The target was yeast dethiobiotin synthetase (UniProt P53630): MNSKSQQQEQQPIVFVTGTDTDVGKTFVSTLLVHKWKAAYWKPVQTGIESDQGDSETLKNFKIAASTWQPPIFTPTYALQKPLSPLQAMEYEPNVDIRLLDFVVPEEWSAENPLVVEGAGGVCVPITRKLEITTDLIKHLIETSGHPVYVVVVARSGLGTLNHTLLTWNHLCDNGLRSHLFGVILNGEPNEGNVQALKKFGVNIMAQVAQCTTAHDQDMELHELPSVESLMTQQDVE

The starting binder was an antibody Fv: VH: EVQLVQSGAEVKKPGESLKISCKGSGYSFTSYWIGWVRQMPGKGLEWMGIIYPGDDYTHYSPSFQGQVTISADKSISTAYLQWSSLKASDTAMYYCARLGKADDWMFDYWGQGTLVTVSS VL: QSVLTQPPSVSGAPGQRVTISCTGSSSNIGAFWDVFWYQQLPGTAPKLLIYGNSNRPSGVPDRFSGSKSGTSASLAITGLQSEDEADYYCQSIDSLLSGSVFGGGTKLTVL

The predicted pose of the binder on its target:
């Protein structure tokens, strides 16, 4: 009785975080948005003094096989300096970020998934109370009224085993294992890294690389899992 | 009301140039893809290319890459399909169509068509 | 030759049910790409009939229905009427061709 009234109307929120800054979260978010016909929200954008931001980057990205035009929602906070949100607030003392301010945009129709892109990695400080990206994820789980899942983006290059395991274990230790869809590796394919991470119990969702041809972009999009298959996978676990 | 109004029929000779138009109204022209679709006499539909008038980005079908030029003038809400040198095999009906936002490649509104006849 | 295969023609009497098949491959219908259907009445532009495999735009009667299974899709028309006599095209997206693909069209004759 209860499960029927909730699951059939509730599209998921998928939070995209990373092992670090510059691991390709926006590129991966763009692929997922096109694959899932999802909406997009970057709750905290920094560095706007010199950059249009990740929402504008995603808006302008064209994937040749897809004409999907995602609903793109305004960041709750947009800060000038290209620093963590906590540090950027030092240069904008009238801004005081609070987790309660992060309300899922009312404009989201919830007929399609919502991709939410985090700032930096899972431990990036967001509020003056030193709440981090992980706390924002927990906040959305508690308050959104939707199923919330997490995707971790990692580089596939040198050092990824350490950074990915630290990130994965941190999320699991914070009670988020049942919310983790998995890791997307971004960069040159490396089967050795994939197998090593799997031995540690890390779920590798996909291996992607930034590409320049329309055909290669379509192939990356085709190889990504559907949100439905990922949700089914979580229900079995 | 969403409308796409195309330019009138054309009768041309091989080797001549041609530019046909598609004027959109009743919606935000720069916020939707416009595509061109060919229908040869007695044949089916073939997409030729699409343009996003907001930034002029174009994407051509492999079969038509280098054969035509698609452009837009957002100041007058008009998309164009252009040949530099027509061939008799270009004789066809040409439709413009808008891509709706509910799904990928959804041709939700169509122009009335422009018949192009190329013969000597 | 069309990427999506449709029968060249189908026929039915008024009031009957007809179906039009659309057969693709693993790079289009068999992947995650949706199927669309268009109706082209004689001498007119195509009109969107079905999108998202089975969704009807406003103004399309519910006697038109679409479905997708495996690498194939089907358009069903129930309560066939003389004004349904038209050409019907399926459409999907193909990842290898990086864009839209159409079926060759099916001429529906109402007897």
């Amino acid at each position: 009785m209860n499960s029927k009234s909730q699951q059939q109307e509730q599209q998921p929120i998928v939070f995209v975080t990373g092992t670090d800054t510059d691991v390709g979260k926006t590129f991966v978010s763009t692929l997922l948005v096109h694959k899932w016909k999802a909406a997009y929200w970057k709750p905290v954008q920094t560095g706007i003094e010199s950059d249009q931001g990740d929402s504008e980057t995603l808006k302008n990205f064209k994937i040749a096989a897809s004409t999907w035009q995602p609903p793109i929602f305004t960041p709750t906070y947009a800060l000038q300096k290209p620093l963590s949100p906590l540090q950027a607030m030092e240069y904008e003392p009238n801004v005081d970020i609070r987790l309660l301010d992060f309300v899922v945009p009312e404009e989201w129709s919830a007929e399609n998934p919502l991709v939410v892109e985090g700032a930096g990695g899972v431990c990036v400080p967001i509020t003056r109370k030193l709440e981090i990206t992980t706390d924002l994820i927990k906040h959305l789980i508690e308050t959104s009224g939707h199923p919330v899942y997490v995707v971790v983006v990692a580089r596939s290059g040198l050092g990824t085993l350490n950074h990915t395991l630290l990130t994965w274990n941190h999320l699991c230790d914070n009670g988020l294992r049942s919310h983790l869809f998995g890791v997307i590796l971004n960069g040159e394919p490396n089967e050795g890294n994939v197998q090593a991470l799997k031995k540690f119990g890390v779920n590798i969702m996909a291996q992607v690389a930034q590409c320049t041809t329309a055909h290669d972009q379509d192939m990356e999009l085709h190889e990504l899992p559907s949100v439905e298959s990922l949700m089914t996978q979580q229900d079995v676990e | 009301e969403v409308q796409l109004v195309q330019s009138g029929a054309e009768v041309k000779k091989p080797g001549e140039s041609l530019k046909i138009s598609c004027k959109g109204s009743g919606y935000s022209f720069t916020s939707y893809w416009i595509g061109w679709v060919r229908q040869m006499p007695g044949k089916g539909l073939e997409w030729m290319g699409i343009i996003y008038p907001g930034d002029d980005y174009t994407h051509y079908s492999p079969s038509f890459q280098g054969q035509v030029t698609i452009s837009a003038d957002k100041s007058i809400s008009t998309a164009y399909l252009q040949w530099s040198s027509l061939k008799a095999s270009d004789t066809a009906m040409y439709y413009c169509a808008r891509l709706g936002k509910a799904d990928d490649w959804m041709f939700d509104y169509w122009g009335q068509g422009t018949l192009v006849t190329v013969s000597s | 030759q069309s990427v999506l295969t449709q029968p060249p023609s189908v026929s039915g009497a008024p009031g009957q049910r007809v179906t039009i098949s659309c057969t693709g491959s693993s790079s289009n219908i068999g992947a995650f790409w949706d199927v669309f259907w268009y109706q082209q009445l004689p001498g007119t532009a195509p009109k969107l009939l079905i999108y998202g495999n089975s969704n009807r735009p406003s103004g399309v009667p519910d006697r038109f229905s679409g479905s997708k299974s495996g690498t194939s899709a089907s358009l069903a028309i129930t309560g066939l009427q003389s004004e349904d006599e038209a050409d019907y095209y399926c459409q999907s997206i193909d990842s290898l061709l990086s864009g839209s693909v159409f079926g060759g069209g099916t001429k529906l004759t109402v007897l």

The site centred on a target loop, Lys62 to Gln69, flanked by Lys37 and a helical stretch from Ala214 to His222. Binder residues are marked HC (heavy chain) or LC (light chain) and numbered sequentially along each chain; unmarked residues are the target's. All structures and binding effects were computed, not measured, and may be mistaken.

Round 1 changed HC Asp55, salt-bridged to Lys62, to Glu, and LC Ser95, which grazed Asp218 and His222, to Tyr. No net effect on binding was predicted, and the start remained the parent sequence. HC Glu55 kept the bridge, while LC Tyr95 lay against Met219 and hydrogen-bonded to His222. These added contacts brought no evident benefit.

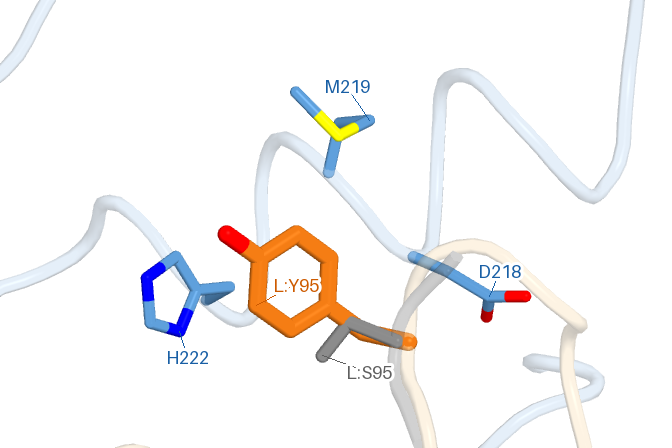
LC Ser95 to Tyr near Asp218, Met219 and His222, with the old side chain gray, the new one orange and target residues blue. Each close-up shows one of several predicted models, with close polar atoms joined by dashes; the discussion ignores those that don't recur across predictions.

Round 2 took HC Ser31 to Asn and HC His59 to Gln. The serine's backbone had hydrogen-bonded to Gln69, and the histidine to the backbone of Ala64. Against the parent sequence, the variant's predicted hold was far looser. It could not be placed reliably on the target, so contacts offered no explanation.

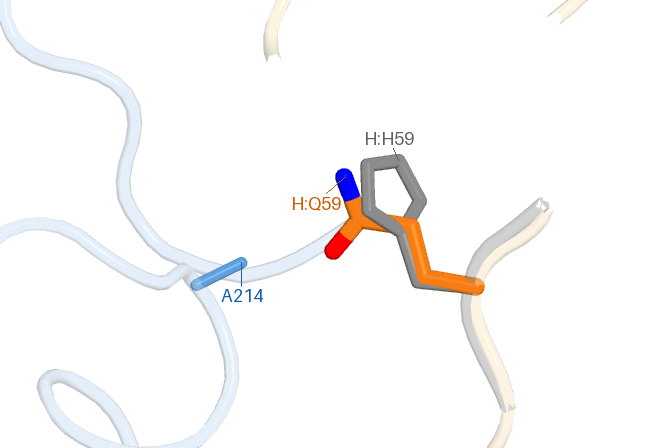
HC His59 to Gln, shown with Ala214.

Round 3 paired HC His59 to Gln, again at the Ala64 contact, with LC Ala31 to Trp, where the alanine had brushed His222. Binding was expected to be far weaker than the parent sequence's. No dependable complex emerged. Suspicion fell on the shared glutamine, although it was never tested alone.

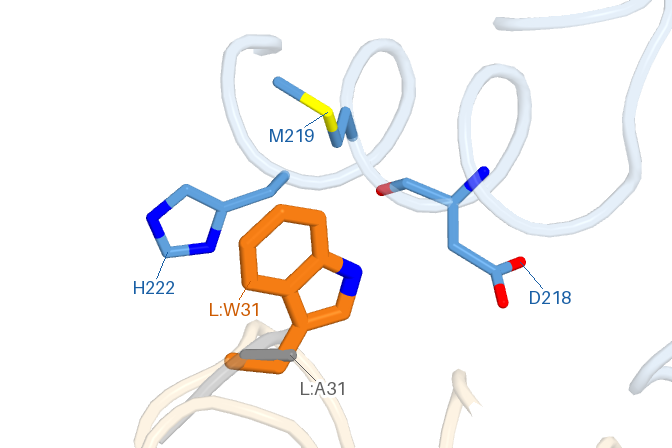
LC Ala31 to Trp, shown with Asp218, Met219 and His222.

Round 4 changed HC Tyr57, which rested on Lys62, to Glu, and HC His59, the partner of Ala64, to Arg. Together the replacements were a predicted improvement for binding and entered the parent sequence. The binder shifted: HC Glu57 formed a salt bridge with Lys62 and a hydrogen bond to Gln69, and HC Arg59 bonded to the backbone of Ser66. Charge pairing and arginine's reach may have outweighed the loss of a bridge between HC Asp103 and Lys37, but neither replacement was isolated.

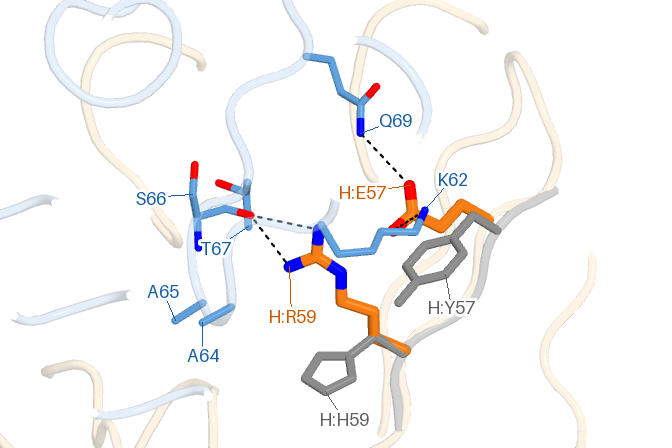
HC Tyr57 to Glu and HC His59 to Arg, with Lys62, Ala64 through Thr67, and Gln69.

Round 5 returned HC Arg59, bonded to the Ser66 backbone, to His, and took HC Leu99, which lay against Thr67, to Phe. Relative to the parent sequence, the pair conferred greatly diminished predicted binding. The model gave no trustworthy arrangement. Losing the arginine's bond or crowding Thr67 with a ring could each have been responsible.

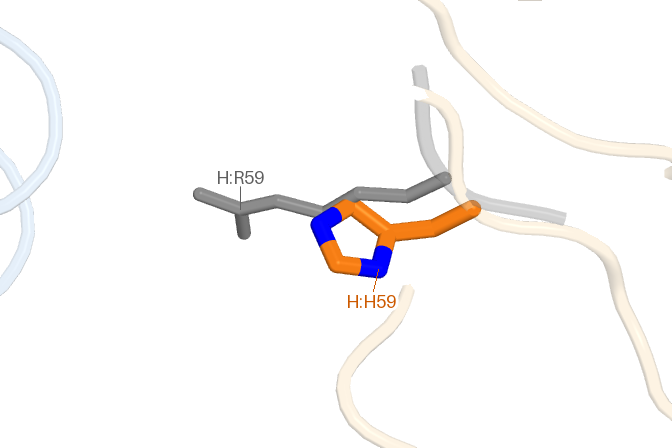
Close-up of HC Arg59 to His.

Round 6 combined HC Arg59 to His, at the Ser66 contact, with LC Ser98 to Asp, where the serine had skimmed Ala65 and Ala214. Severe impairment of binding followed in the prediction. The geometry was uncertain, so the cost of a new negative charge could not be separated from that of removing the arginine.

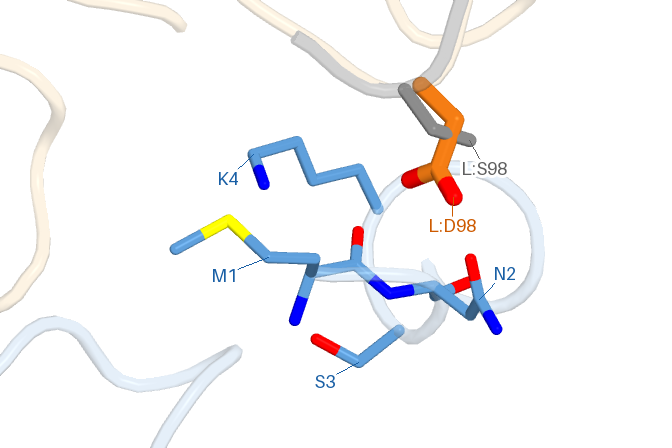
LC Ser98 to Asp, shown with Met1 through Lys4.

Round 7 joined HC Arg59 to His with HC Asp104 to Ser. Both old residues had touched Ser66, and the aspartate also bridged to Lys37 and hydrogen-bonded to Thr67. The modelled grip was far looser than the parent sequence's, with no reliable placement. Serine could not have kept the salt bridge, yet the histidine was common to rounds 5 through 7, leaving the aspartate's importance unproven.

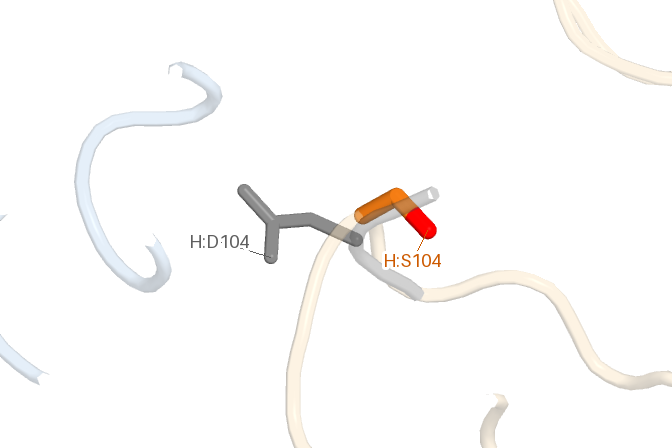
Close-up of HC Asp104 to Ser.

Round 8 made a single replacement, HC Leu99 to Arg, at the contact with Thr67. Expected binding was far weaker than that of the parent sequence. No convincing complex was found, plausibly because a long, charged side chain did not suit a snug space filled by leucine.

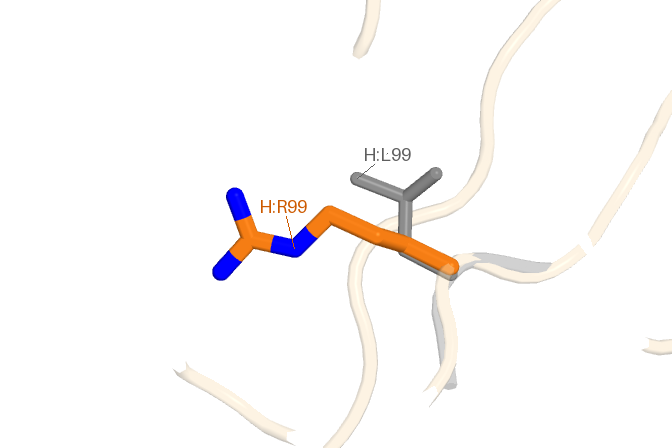
Close-up of HC Leu99 to Arg.

Round 9 changed HC Ala102, which had no consistent target contact, to Tyr. This was computed to be roughly neutral for binding and was not kept. The tyrosine touched Trp68 and Met1, sharing a backbone hydrogen bond with the latter. Chain ends are often mobile, so contact with Met1 may have been worth little.

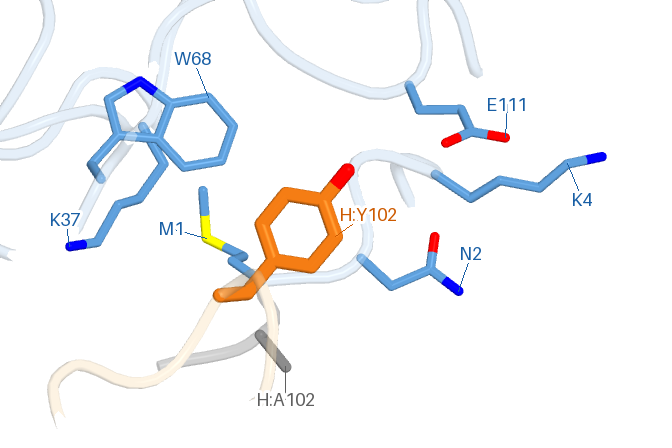
HC Ala102 to Tyr, with target residues including Met1, Lys37, Trp68 and Glu111.

Round 10 took the same unengaged HC Ala102 to Trp. Compared with the parent sequence, it conferred improved predicted binding and was carried forward. The indole lay against Asn2, Lys37, Trp68, Glu111 and Asn112. Since tyrosine had made little difference, an aromatic ring alone seemed insufficient; the larger indole probably spanned this patch more fully.

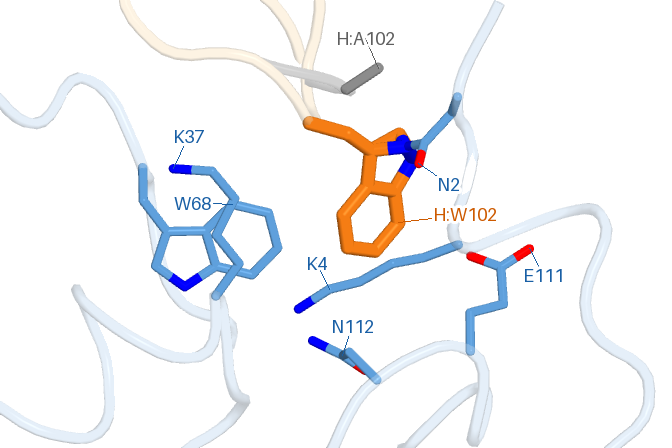
HC Ala102 to Trp, with Asn2, Lys4, Lys37, Trp68, Glu111 and Asn112.

Round 11 changed LC Ala31, by then against Met219, to Trp, and LC Ile93, against Ala65, to Met. A slight impairment of binding was predicted. The tryptophan touched His215 and Met219, and the methionine stayed on Ala65, but LC Leu96 lost His215. The ring may merely have traded one contact for another.

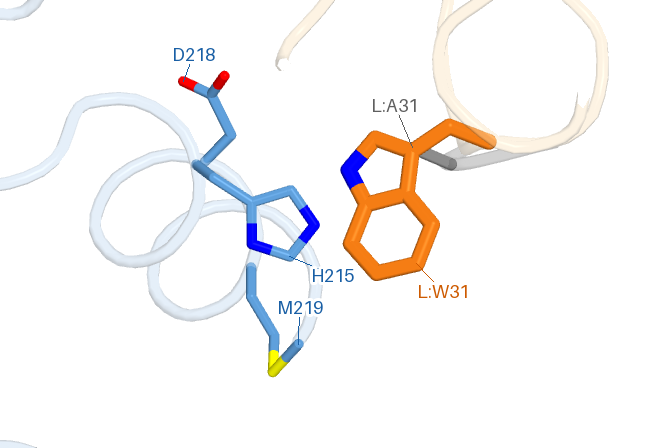
LC Ala31 to Trp, with His215, Asp218 and Met219.

Round 12 took LC Phe32, which leaned on His222, to Gly, and LC Ile93, on Ala65, to Tyr. The computed hold was firmer than the parent sequence's, and both replacements were kept. LC Tyr93 nestled against Ala64, Ala65 and Asp218, hydrogen-bonding to Asp218 and the Ala65 backbone. LC Gly32 scarcely reached His222, but the backbone of LC Ala31 now bonded to that histidine. Tyrosine's linking of loop and helix was a plausible cause, though the glycine may also have contributed.

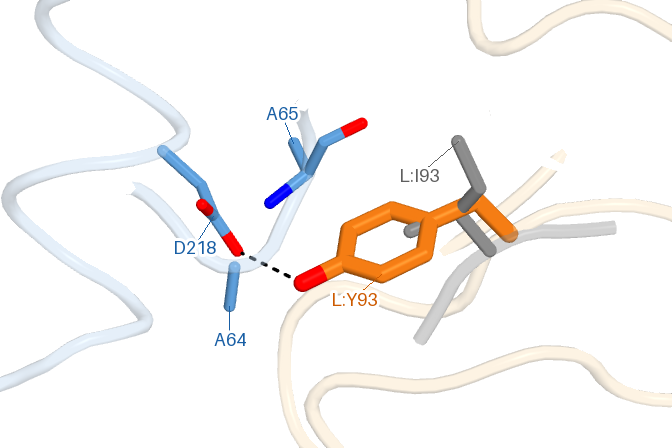
LC Ile93 to Tyr, with Ala64, Ala65 and Asp218.

Round 13 changed HC Glu57, salt-bridged to Lys62, to Asp, and HC Lys101, alongside Trp68, to Phe. The expectation was weaker binding than the parent sequence's. Both contacts persisted, and HC Asp55 gained a bridge to Lys62, so the contacts did not explain the decline.

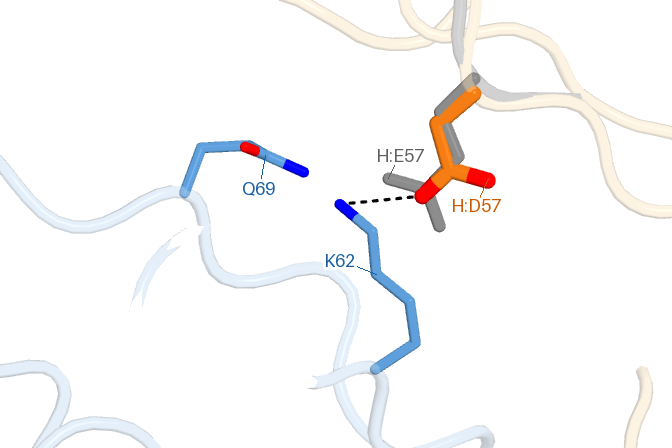
HC Glu57 to Asp, with Lys62 and Gln69.

Round 14 took LC Trp33, which covered Ala65, Asp218 and His222, to Leu. The replacement was predicted to be about neutral for binding and was not adopted. Leucine only grazed Met219 and His222, while HC Trp102 regained contact with Lys37. Either the LC indole contributed little or its loss was offset elsewhere.

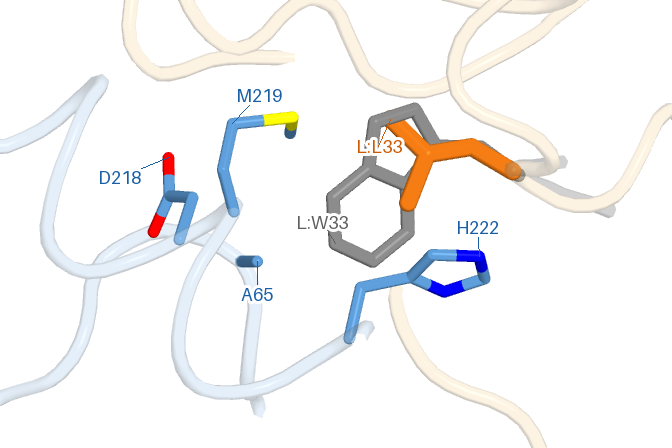
LC Trp33 to Leu, with Ala65, Asp218, Met219 and His222.

The best design carried HC Glu57, HC Arg59, HC Trp102, LC Gly32 and LC Tyr93, and was predicted to bind far better than the start, through a confidently modelled interface: VH: EVQLVQSGAEVKKPGESLKISCKGSGYSFTSYWIGWVRQMPGKGLEWMGIIYPGDDETRYSPSFQGQVTISADKSISTAYLQWSSLKASDTAMYYCARLGKWDDWMFDYWGQGTLVTVSS VL: QSVLTQPPSVSGAPGQRVTISCTGSSSNIGAGWDVFWYQQLPGTAPKLLIYGNSNRPSGVPDRFSGSKSGTSASLAITGLQSEDEADYYCQSYDSLLSGSVFGGGTKLTVL

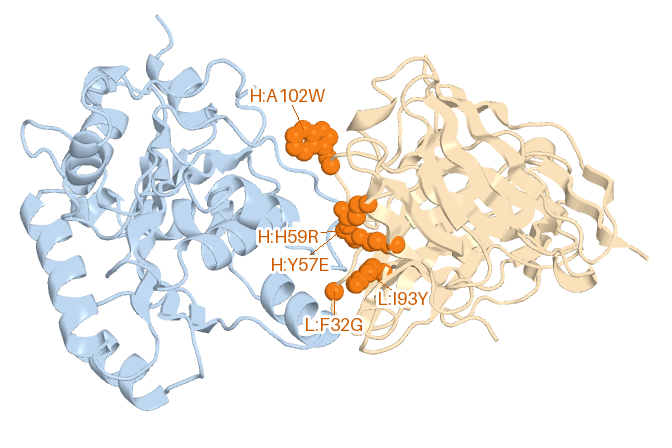
The whole final complex, with the target pale blue, the binder pale orange and side chains that differ from the start as orange spheres.

Overall, the predictions favored a binder that hydrogen-bonded to the target's backbone from Ala64 to Trp68, using HC Trp33, HC Arg59, HC Asp104 and HC Trp105, with nonpolar HC Leu99 against Thr67. Acidic side chains met the lysines, HC Glu57 at Lys62 and HC Asp104 at Lys37. The patch around Trp68, Glu111 and Asn112 preferred a broad indole at HC 102, and LC Tyr93, introduced with LC Gly32, supplied a hydrogen-bonding ring between Ala65 and Asp218.

The clearest thing to avoid was arginine at HC 99. Every variant that put Gln at HC 59 or restored His there also fared far worse, always alongside another replacement, and HC Asp57 with HC Phe101 was disfavored as a pair. Along the helix, LC 33 tolerated leucine, while variants with large rings at LC 31 or LC 95 showed no predicted gain.